# Fitting a nanobody to a plasmid stabilization protein

How does a binder cover greasy side chains when charged ones lie right beside them? That is the problem at this site on a plasmid stabilization protein from Nitrospirota, where helices and a stretch of strand mix leucine, isoleucine and phenylalanine with lysines and acids. Burying hydrocarbon is generally favorable, but polar groups stripped of their water need new partners.

The target sequence is: MLKLKLEKSFVRKISKIIKHSSAIEDKLSKTFNLLQQDPFNPLLKTHPLAGFLKGLYSCSLTHNIRIVFKLNNDIVHLVNIGTHDEVYKKIL

The starting nanobody (VHH) is: QLQLVESGGGLVQAGGSLRLSCTASGSAPYMGWFRQGPGKEREFVAYIDTNDGSTYYADSVKGRFTISRDNAKNTLYLQMNSLKSEDTAVYYCAASRVSPDLWRVWGKGTRVTVSS

Predicted starting complex, target first:
Amino acid sequence: MLKLKLEKSFVRKISKIIKHSSAIEDKLSKTFNLLQQDPFNPLLKTHPLAGFLKGLYSCSLTHNIRIVFKLNNDIVHLVNIGTHDEVYKKIL
Amino acid sequence: QLQLVESGGGLVQAGGSLRLSCTASGSAPYMGWFRQGPGKEREFVAYIDTNDGSTYYADSVKGRFTISRDNAKNTLYLQMNSLKSEDTAVYYCAASRVSPDLWRVWGKGTRVTVSS
Repeated sequence: MLKLKLEKSFVRKISKIIKHSSAIEDKLSKTFNLLQQDPFNPLLKTHPLAGFLKGLYSCSLTHNIRIVFKLNNDIVHLVNIGTHDEVYKKIL
Repeated sequence: QLQLVESGGGLVQAGGSLRLSCTASGSAPYMGWFRQGPGKEREFVAYIDTNDGSTYYADSVKGRFTISRDNAKNTLYLQMNSLKSEDTAVYYCAASRVSPDLWRVWGKGTRVTVSS
């Protein structure tokens, strides 16, 4: 299994999101397990990002919430989470 | 589901040492120690990322406390050295599935009293 590394900014964002939603917390736990098994599992709907986000990937948490991550060897670095607009704006 | 049982609390003189243990019924990605002093809110002490072994400490305990884990026994430790009266608290073991900022699984706690 791959290792997960949660960046500090990612930790802050998920703490705010899951404070009010146990359903999202459950989906995060399941999504983390899938990412550790295979970041390209079809259920994740992973795709590479372009432009200034080149080198990063996006996967689906819910229909409208995405996780942004980077792959380095055996480590999945979780760097951002949010809606499409939030993810693109907050990485800048 | 996941159960945490603390032990090792007691009365100790200032300047002394004490080692707390937390036995877990399974594994979790984050395991840590919190404490609640008399009339105070519960506060963070230390946590370990069980994936890579990284450790993190509150400023008030850095250099005095050491968190560690025994892989074979699913046991978390807190070695407390150079104890101060301000360390008097109920110490809680905790675990988290997704975030080191949100802790859902708690033990019942073990009391540490530091006398001067």

Every structure and change in binding described here is a prediction, with no measurement behind it. Residues are numbered sequentially along each chain, without an antibody numbering scheme. All replacements are in the binder, and each variant is compared with the parent sequence, the best design up to that point.

1. What does Val98 to Tyr do? It is predicted to impair binding. A large aromatic side chain replaces a small branched one in CDR3, the binder's third recognition loop, but neither version has a reliable pose from which to read an explanation.

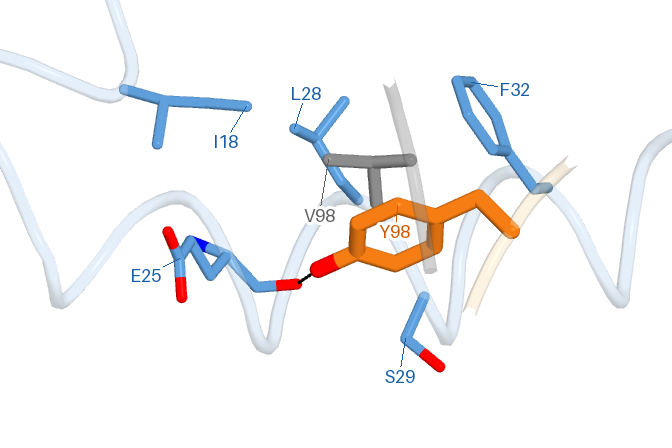
Val98 to Tyr, with the old side chain in gray, the new one in orange, and target Ile18, Glu25, Leu28, Ser29 and Phe32 in blue. Each close-up shows one of several predicted models, with close polar atoms joined by dashes; the text goes by what most predictions agree on, which may be fewer bonds.

2. How about Val98 to Asp? This too is predicted to impair binding. A carboxylate is costly to bury, though with the binder's placement still uncertain, that is only a possible reason.

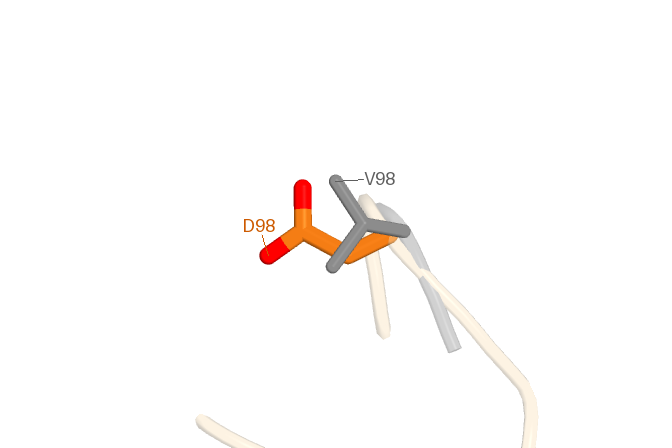
Val98 to Asp, with the old binder laid onto the new pose and no target residue near enough to draw.

3. What comes of combining Tyr56 to Asn, Pro100 to Val and Leu102 to Asn? Predicted binding is impaired. Two bulky side chains become small amides and CDR3 loses a rigid proline, but there is no dependable structure, and no single replacement can be blamed.

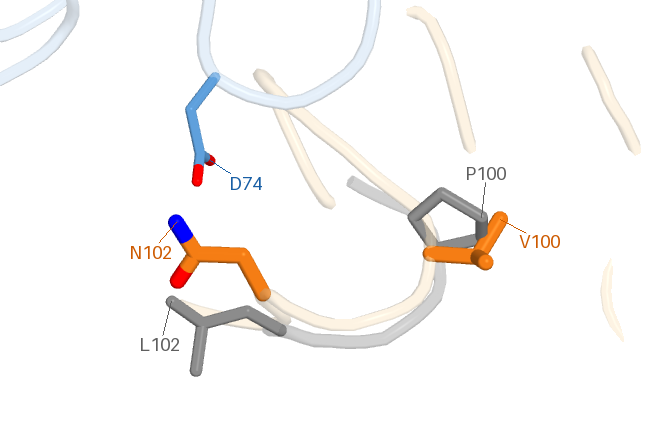
Leu102 to Asn and Pro100 to Val near target Asp74, with the old binder laid onto the new pose.

4. What about Asn51 to Ser with Leu102 to Val? The pair is predicted to improve binding greatly and becomes the parent sequence. A well-defined pose emerges, with Val102 against Ser15, Ile18 and Lys19 on a target helix, and Ser51, in CDR2, grazing Lys3 and Leu4 on the target's strand. Shorter side chains may let the surfaces meet, though neither replacement is tested alone.

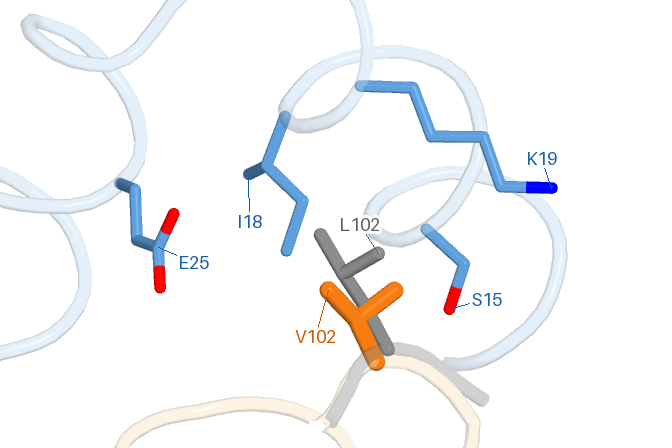
Leu102 to Val beside target Ser15, Ile18, Lys19 and Glu25.

5. How does Ser99 to Glu fare? It is predicted to impair binding severely. Serine rests on target Ile14 and hydrogen-bonds to target Ser15, whereas the glutamate variant has no settled pose. The longer, charged side chain probably cannot fit so close to the helix.

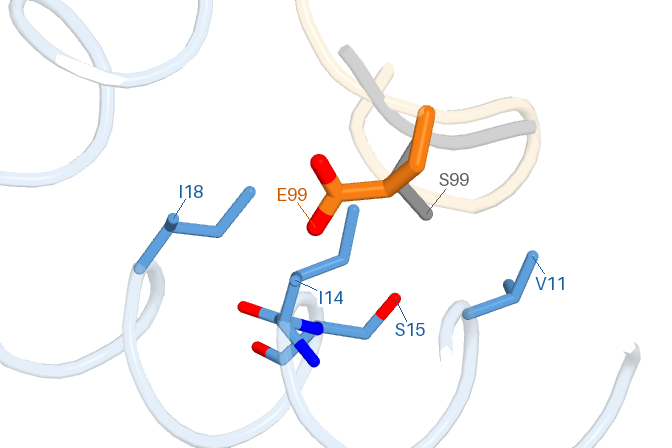
Ser99 to Glu, laid onto the parent's pose, with target Val11, Ile14, Ser15 and Ile18.

6. What happens with Val98 to Phe? Modelled binding is badly impaired. Valine nestles against target Leu28, Ser29 and Phe32, and with phenylalanine the pose becomes uncertain. Both are hydrophobic, so size or shape is the likely obstacle, consistent with the earlier tyrosine result.

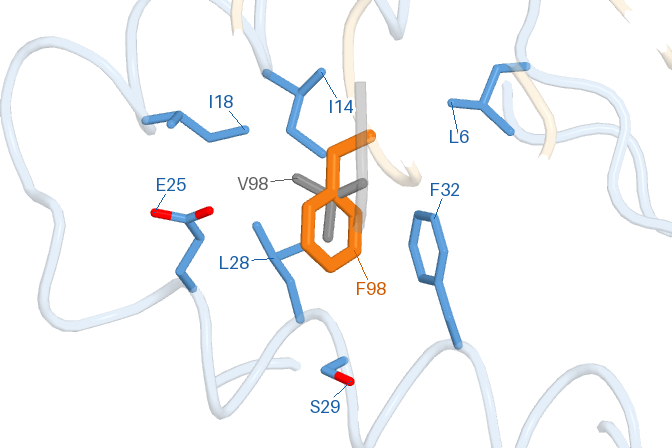
Val98 to Phe among target Leu6, Ile14, Ile18, Leu28, Ser29 and Phe32.

7. And Arg104 to Tyr? The prediction is a large impairment of binding. Arginine forms a salt bridge with target Glu25 and a hydrogen bond to the backbone of target Ile18. Tyrosine cannot supply the positive charge, which may explain why the binder no longer docks convincingly.

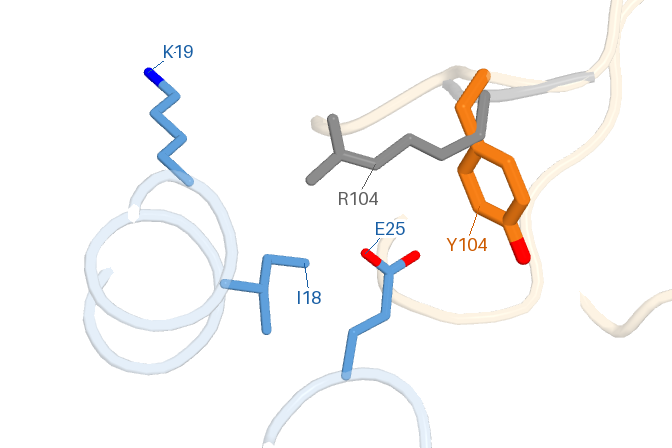
Arg104 to Tyr, laid onto the parent's pose, with target Ile18, Lys19 and Glu25.

8. What do Met31 to Leu, Ser51 to Arg and Arg97 to Lys do together? They are predicted to impair binding. Position 31 makes no consistent contact either way. Arg51 gains hydrogen bonds to target Asn33 and Gln36, while Lys97 keeps the salt bridge to target Asp26, loses the one to Glu25 and adds a backbone hydrogen bond with Ser29. The pose shifts, however, separating binder Ser99 and Pro100 from target Ile14, Ser15 and Val11. Those losses may outweigh the gains.

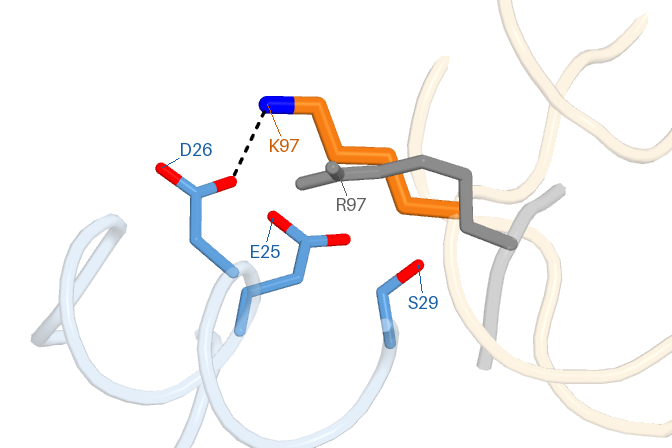
Arg97 to Lys beside target Glu25, Asp26 and Ser29.

9. Where does Asp52 to Thr lead? It is predicted to improve binding and is carried forward. Aspartate only brushes target Lys3, and threonine just brushes Lys3 and Leu4. Next door, though, binder Ser51 gains a hydrogen bond to the backbone of target Leu4, while binder Arg97 loses its salt bridge to target Glu25. The benefit may be indirect, through better seating of CDR2 on the strand.

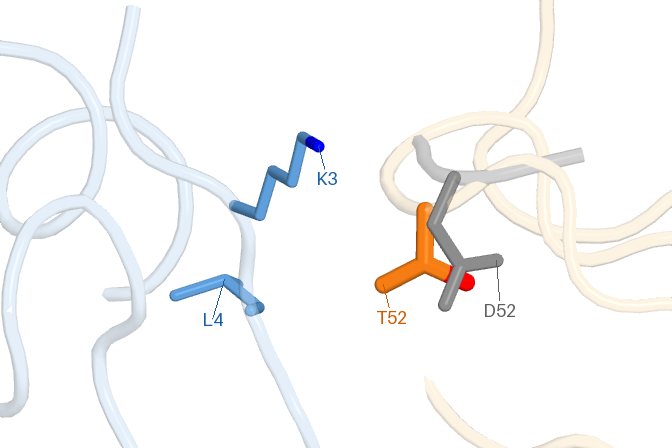
Asp52 to Thr beside target Lys3 and Leu4.

10. What follows from Ser51 to Asp, Val98 to Met and Val102 to Ser? Predicted binding is greatly impaired, and no clear pose remains. In the parent sequence, Ser51 hydrogen-bonds to target Leu4 and Gln36, Val98 meets target Leu28, Ser29 and Phe32, and Val102 covers target Ser15 and Ile18. Added charge, extra length or lost hydrophobic surface could each be responsible.

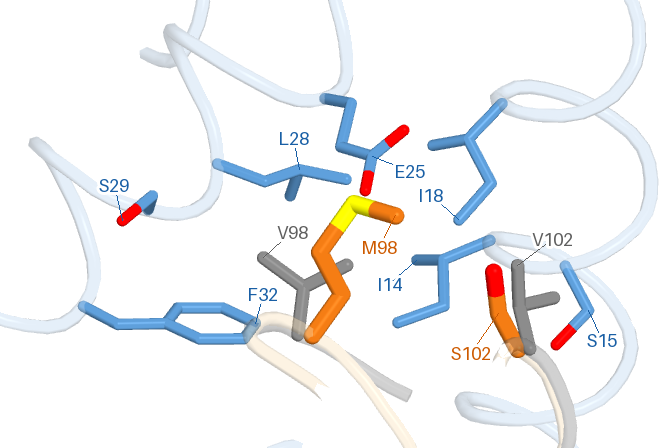
Val98 to Met and Val102 to Ser, laid onto the parent's pose, with target Ser15, Ile18, Leu28, Ser29 and Phe32.

11. How do Tyr30 to Pro, Ser51 to Leu and Arg104 to His play out? The trio is predicted to impair binding sharply and leaves the pose unresolved. Tyr30, in CDR1, only skims target Leu6, but proline could reshape that loop. Leucine lacks serine's hydroxyl beside the target strand, and the shorter, mostly neutral histidine is unlikely to reproduce arginine's salt bridge to target Glu25.

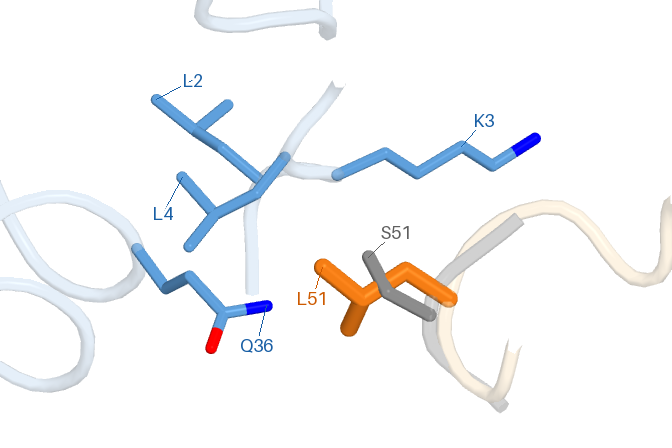
Ser51 to Leu, laid onto the parent's pose, with target Leu2, Lys3, Leu4 and Gln36.

12. What about Tyr30 to Ile plus Asp101 to Trp? Computed binding is heavily impaired, with no trustworthy pose. Asp101 lies against target Val11, where tryptophan may be too bulky, but losing the ring near target Leu6 could also matter.

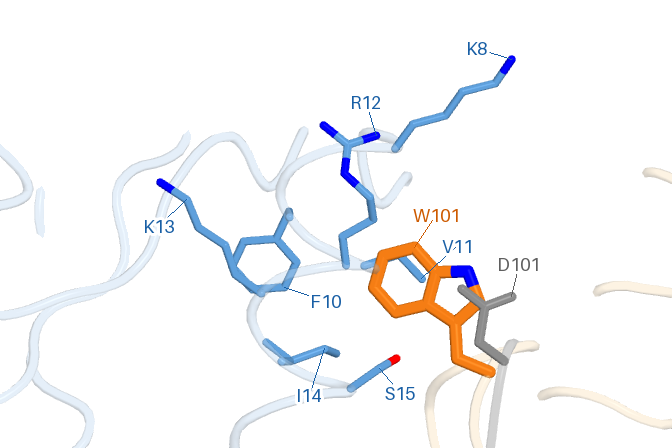
Asp101 to Trp, laid onto the parent's pose, with target Lys8, Val11, Arg12 and Ser15.

13. What does Arg97 to Lys do alone? It is predicted to impair binding greatly. Lysine retains the salt bridge to target Asp26 but packs against target Ser29 instead, and binder Arg104 loses its packing on target Glu25. These modest changes do not explain so large an effect.

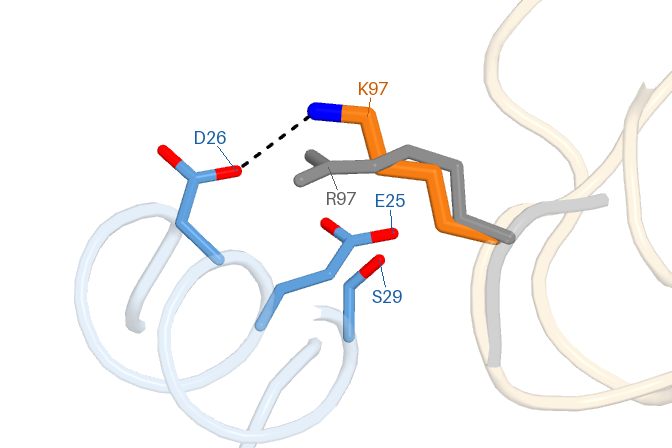
Arg97 to Lys with target Glu25, Asp26 and Ser29.

14. How do Asp49 to Phe, Val102 to Met and Arg104 to Gly fare? A severe impairment of binding is predicted, and the binder's placement becomes doubtful. Glycine removes the side chain that pairs with target Glu25. Meanwhile, larger residues replace Asp49, at the fringe of target Leu4, and Val102, against target Ser15 and Ile18. Any of the three could contribute.

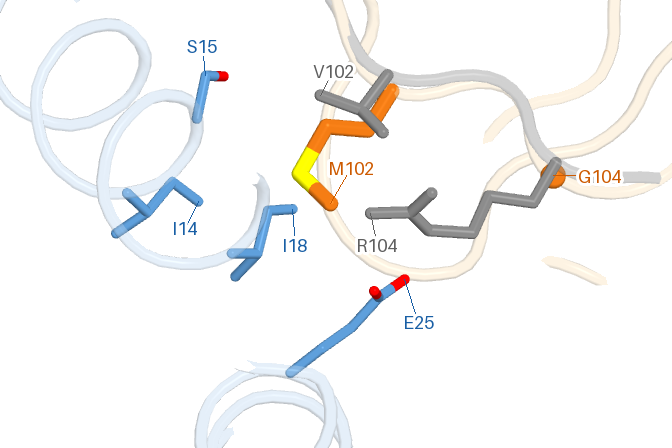
Val102 to Met and Arg104 to Gly, laid onto the parent's pose, with target Ile14, Ser15, Ile18 and Glu25.

15. What is the effect of Tyr30 to Phe? Predicted binding is essentially unchanged, so the parent sequence stays. Without its hydroxyl, the ring goes from skimming target Leu6 to packing against it, which apparently adds little by itself.

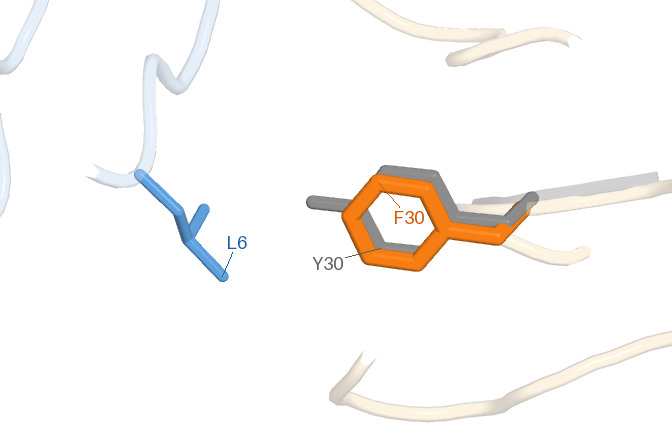
Tyr30 to Phe beside target Leu6.

16. And Tyr30 to Phe together with Asp49 to Asn and Arg97 to Lys? The combination is predicted to improve binding, and all three are kept. Phe30 lies against target Leu6, and Asn49 hydrogen-bonds to the backbone of target Leu4, which aspartate hardly reaches. Lys97 holds the salt bridge to target Asp26 while leaning on Glu25 and Ser29, and binder Ser51 gains packing on target Lys3. An amide can donate a hydrogen bond where a carboxylate cannot, making Asn49 a plausible contributor, but it is never tested alone and the three may depend on one another.

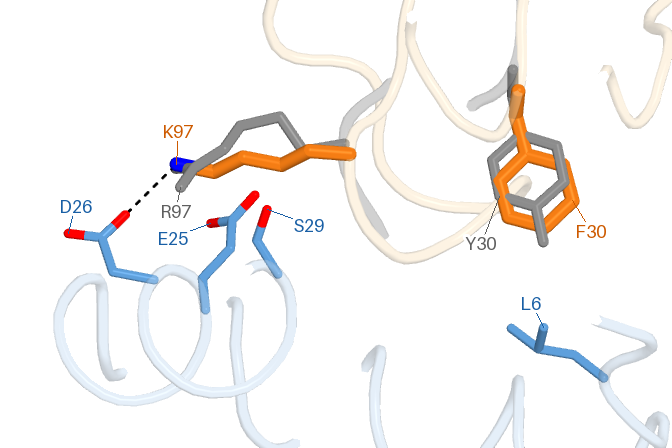
Arg97 to Lys and Tyr30 to Phe with target Leu6, Glu25, Asp26 and Ser29.

17. What does Pro29 to Ala bring? Modelled binding stays about level, and the replacement is not kept. Proline has no lasting target contact, while alanine lightly touches target Phe32 and binder Arg104 loses its packing on target Glu25. The position seems peripheral.

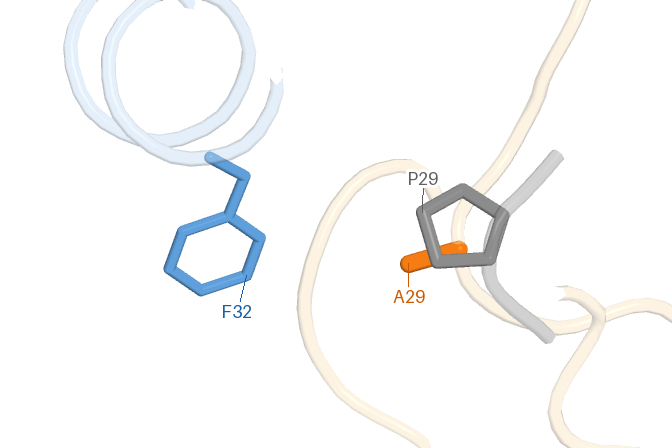
Pro29 to Ala near target Phe32.

18. What happens with Ser51 to Tyr and Asp101 to Leu? They are predicted to impair binding greatly. Tyr51 spreads over target Leu4, Leu6 and Gln36, and Leu101 reaches target Ser15 as well as Val11. Yet binder positions 49 and 51 both lose their hydrogen bonds to the target Leu4 backbone, and binder Phe30 leaves target Leu6. Tyrosine may crowd out its neighbors, although the leucine could share the blame.

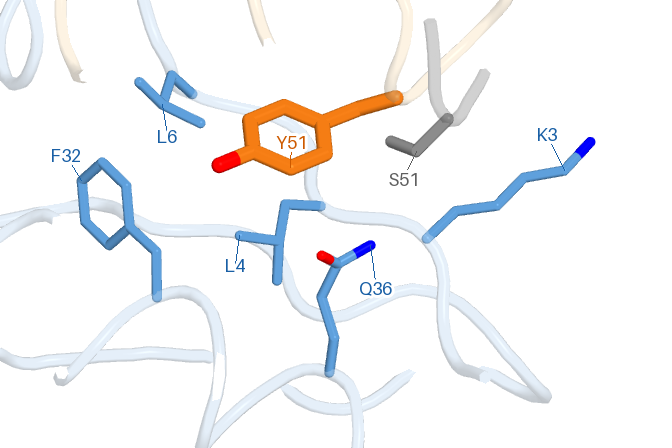
Ser51 to Tyr among target Lys3, Leu4, Leu6, Phe32 and Gln36.

The best design overall is variant 16, which has a confidently modelled interface and is predicted to bind far better than the start. It carries Tyr30 to Phe, Asp49 to Asn, Asn51 to Ser, Asp52 to Thr, Arg97 to Lys and Leu102 to Val.

Its sequence is: QLQLVESGGGLVQAGGSLRLSCTASGSAPFMGWFRQGPGKEREFVAYINTSTGSTYYADSVKGRFTISRDNAKNTLYLQMNSLKSEDTAVYYCAASKVSPDVWRVWGKGTRVTVSS

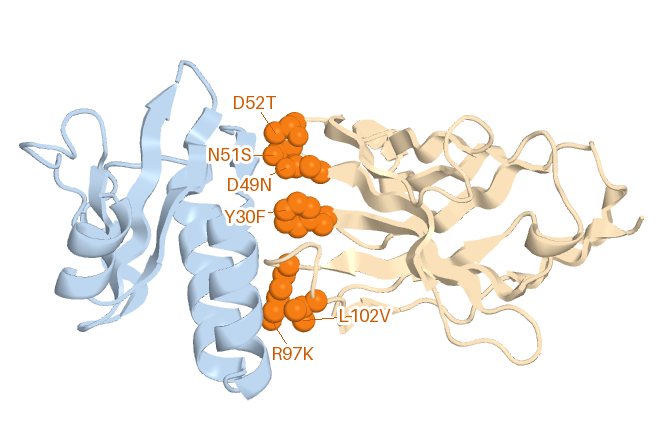
The whole final complex, with the target pale blue, the binder pale orange and side chains that differ from the start as orange spheres.

Against the target's helices, the predictions favor compact CDR3 side chains. Binder Val98 fits among target Ile14, Leu28, Ser29 and Phe32, and binder Val102 covers target Ser15 and Ile18. Between them, Ser99 hydrogen-bonds to target Ser15, while Pro100 and Asp101 rest on target Val11. Positive charges flank this stretch, with Arg104 paired to target Glu25 and position 97 to target Asp26. Lysine at 97 is favored only in the company of Phe30 and Asn49.

Along the target's strand, the predictions favor small, neutral, polar residues: Asn49 and Ser51 hydrogen-bonding to the backbone of target Leu4, with Thr52 alongside. Nearby, an aromatic ring at binder position 30 covers target Leu6. The predictions disfavor aromatic or acidic residues at binder position 98, glutamate at 99 and loss of the arginine at 104. Bulk at 51 and 101 also looks risky, though that evidence comes only from combined replacements.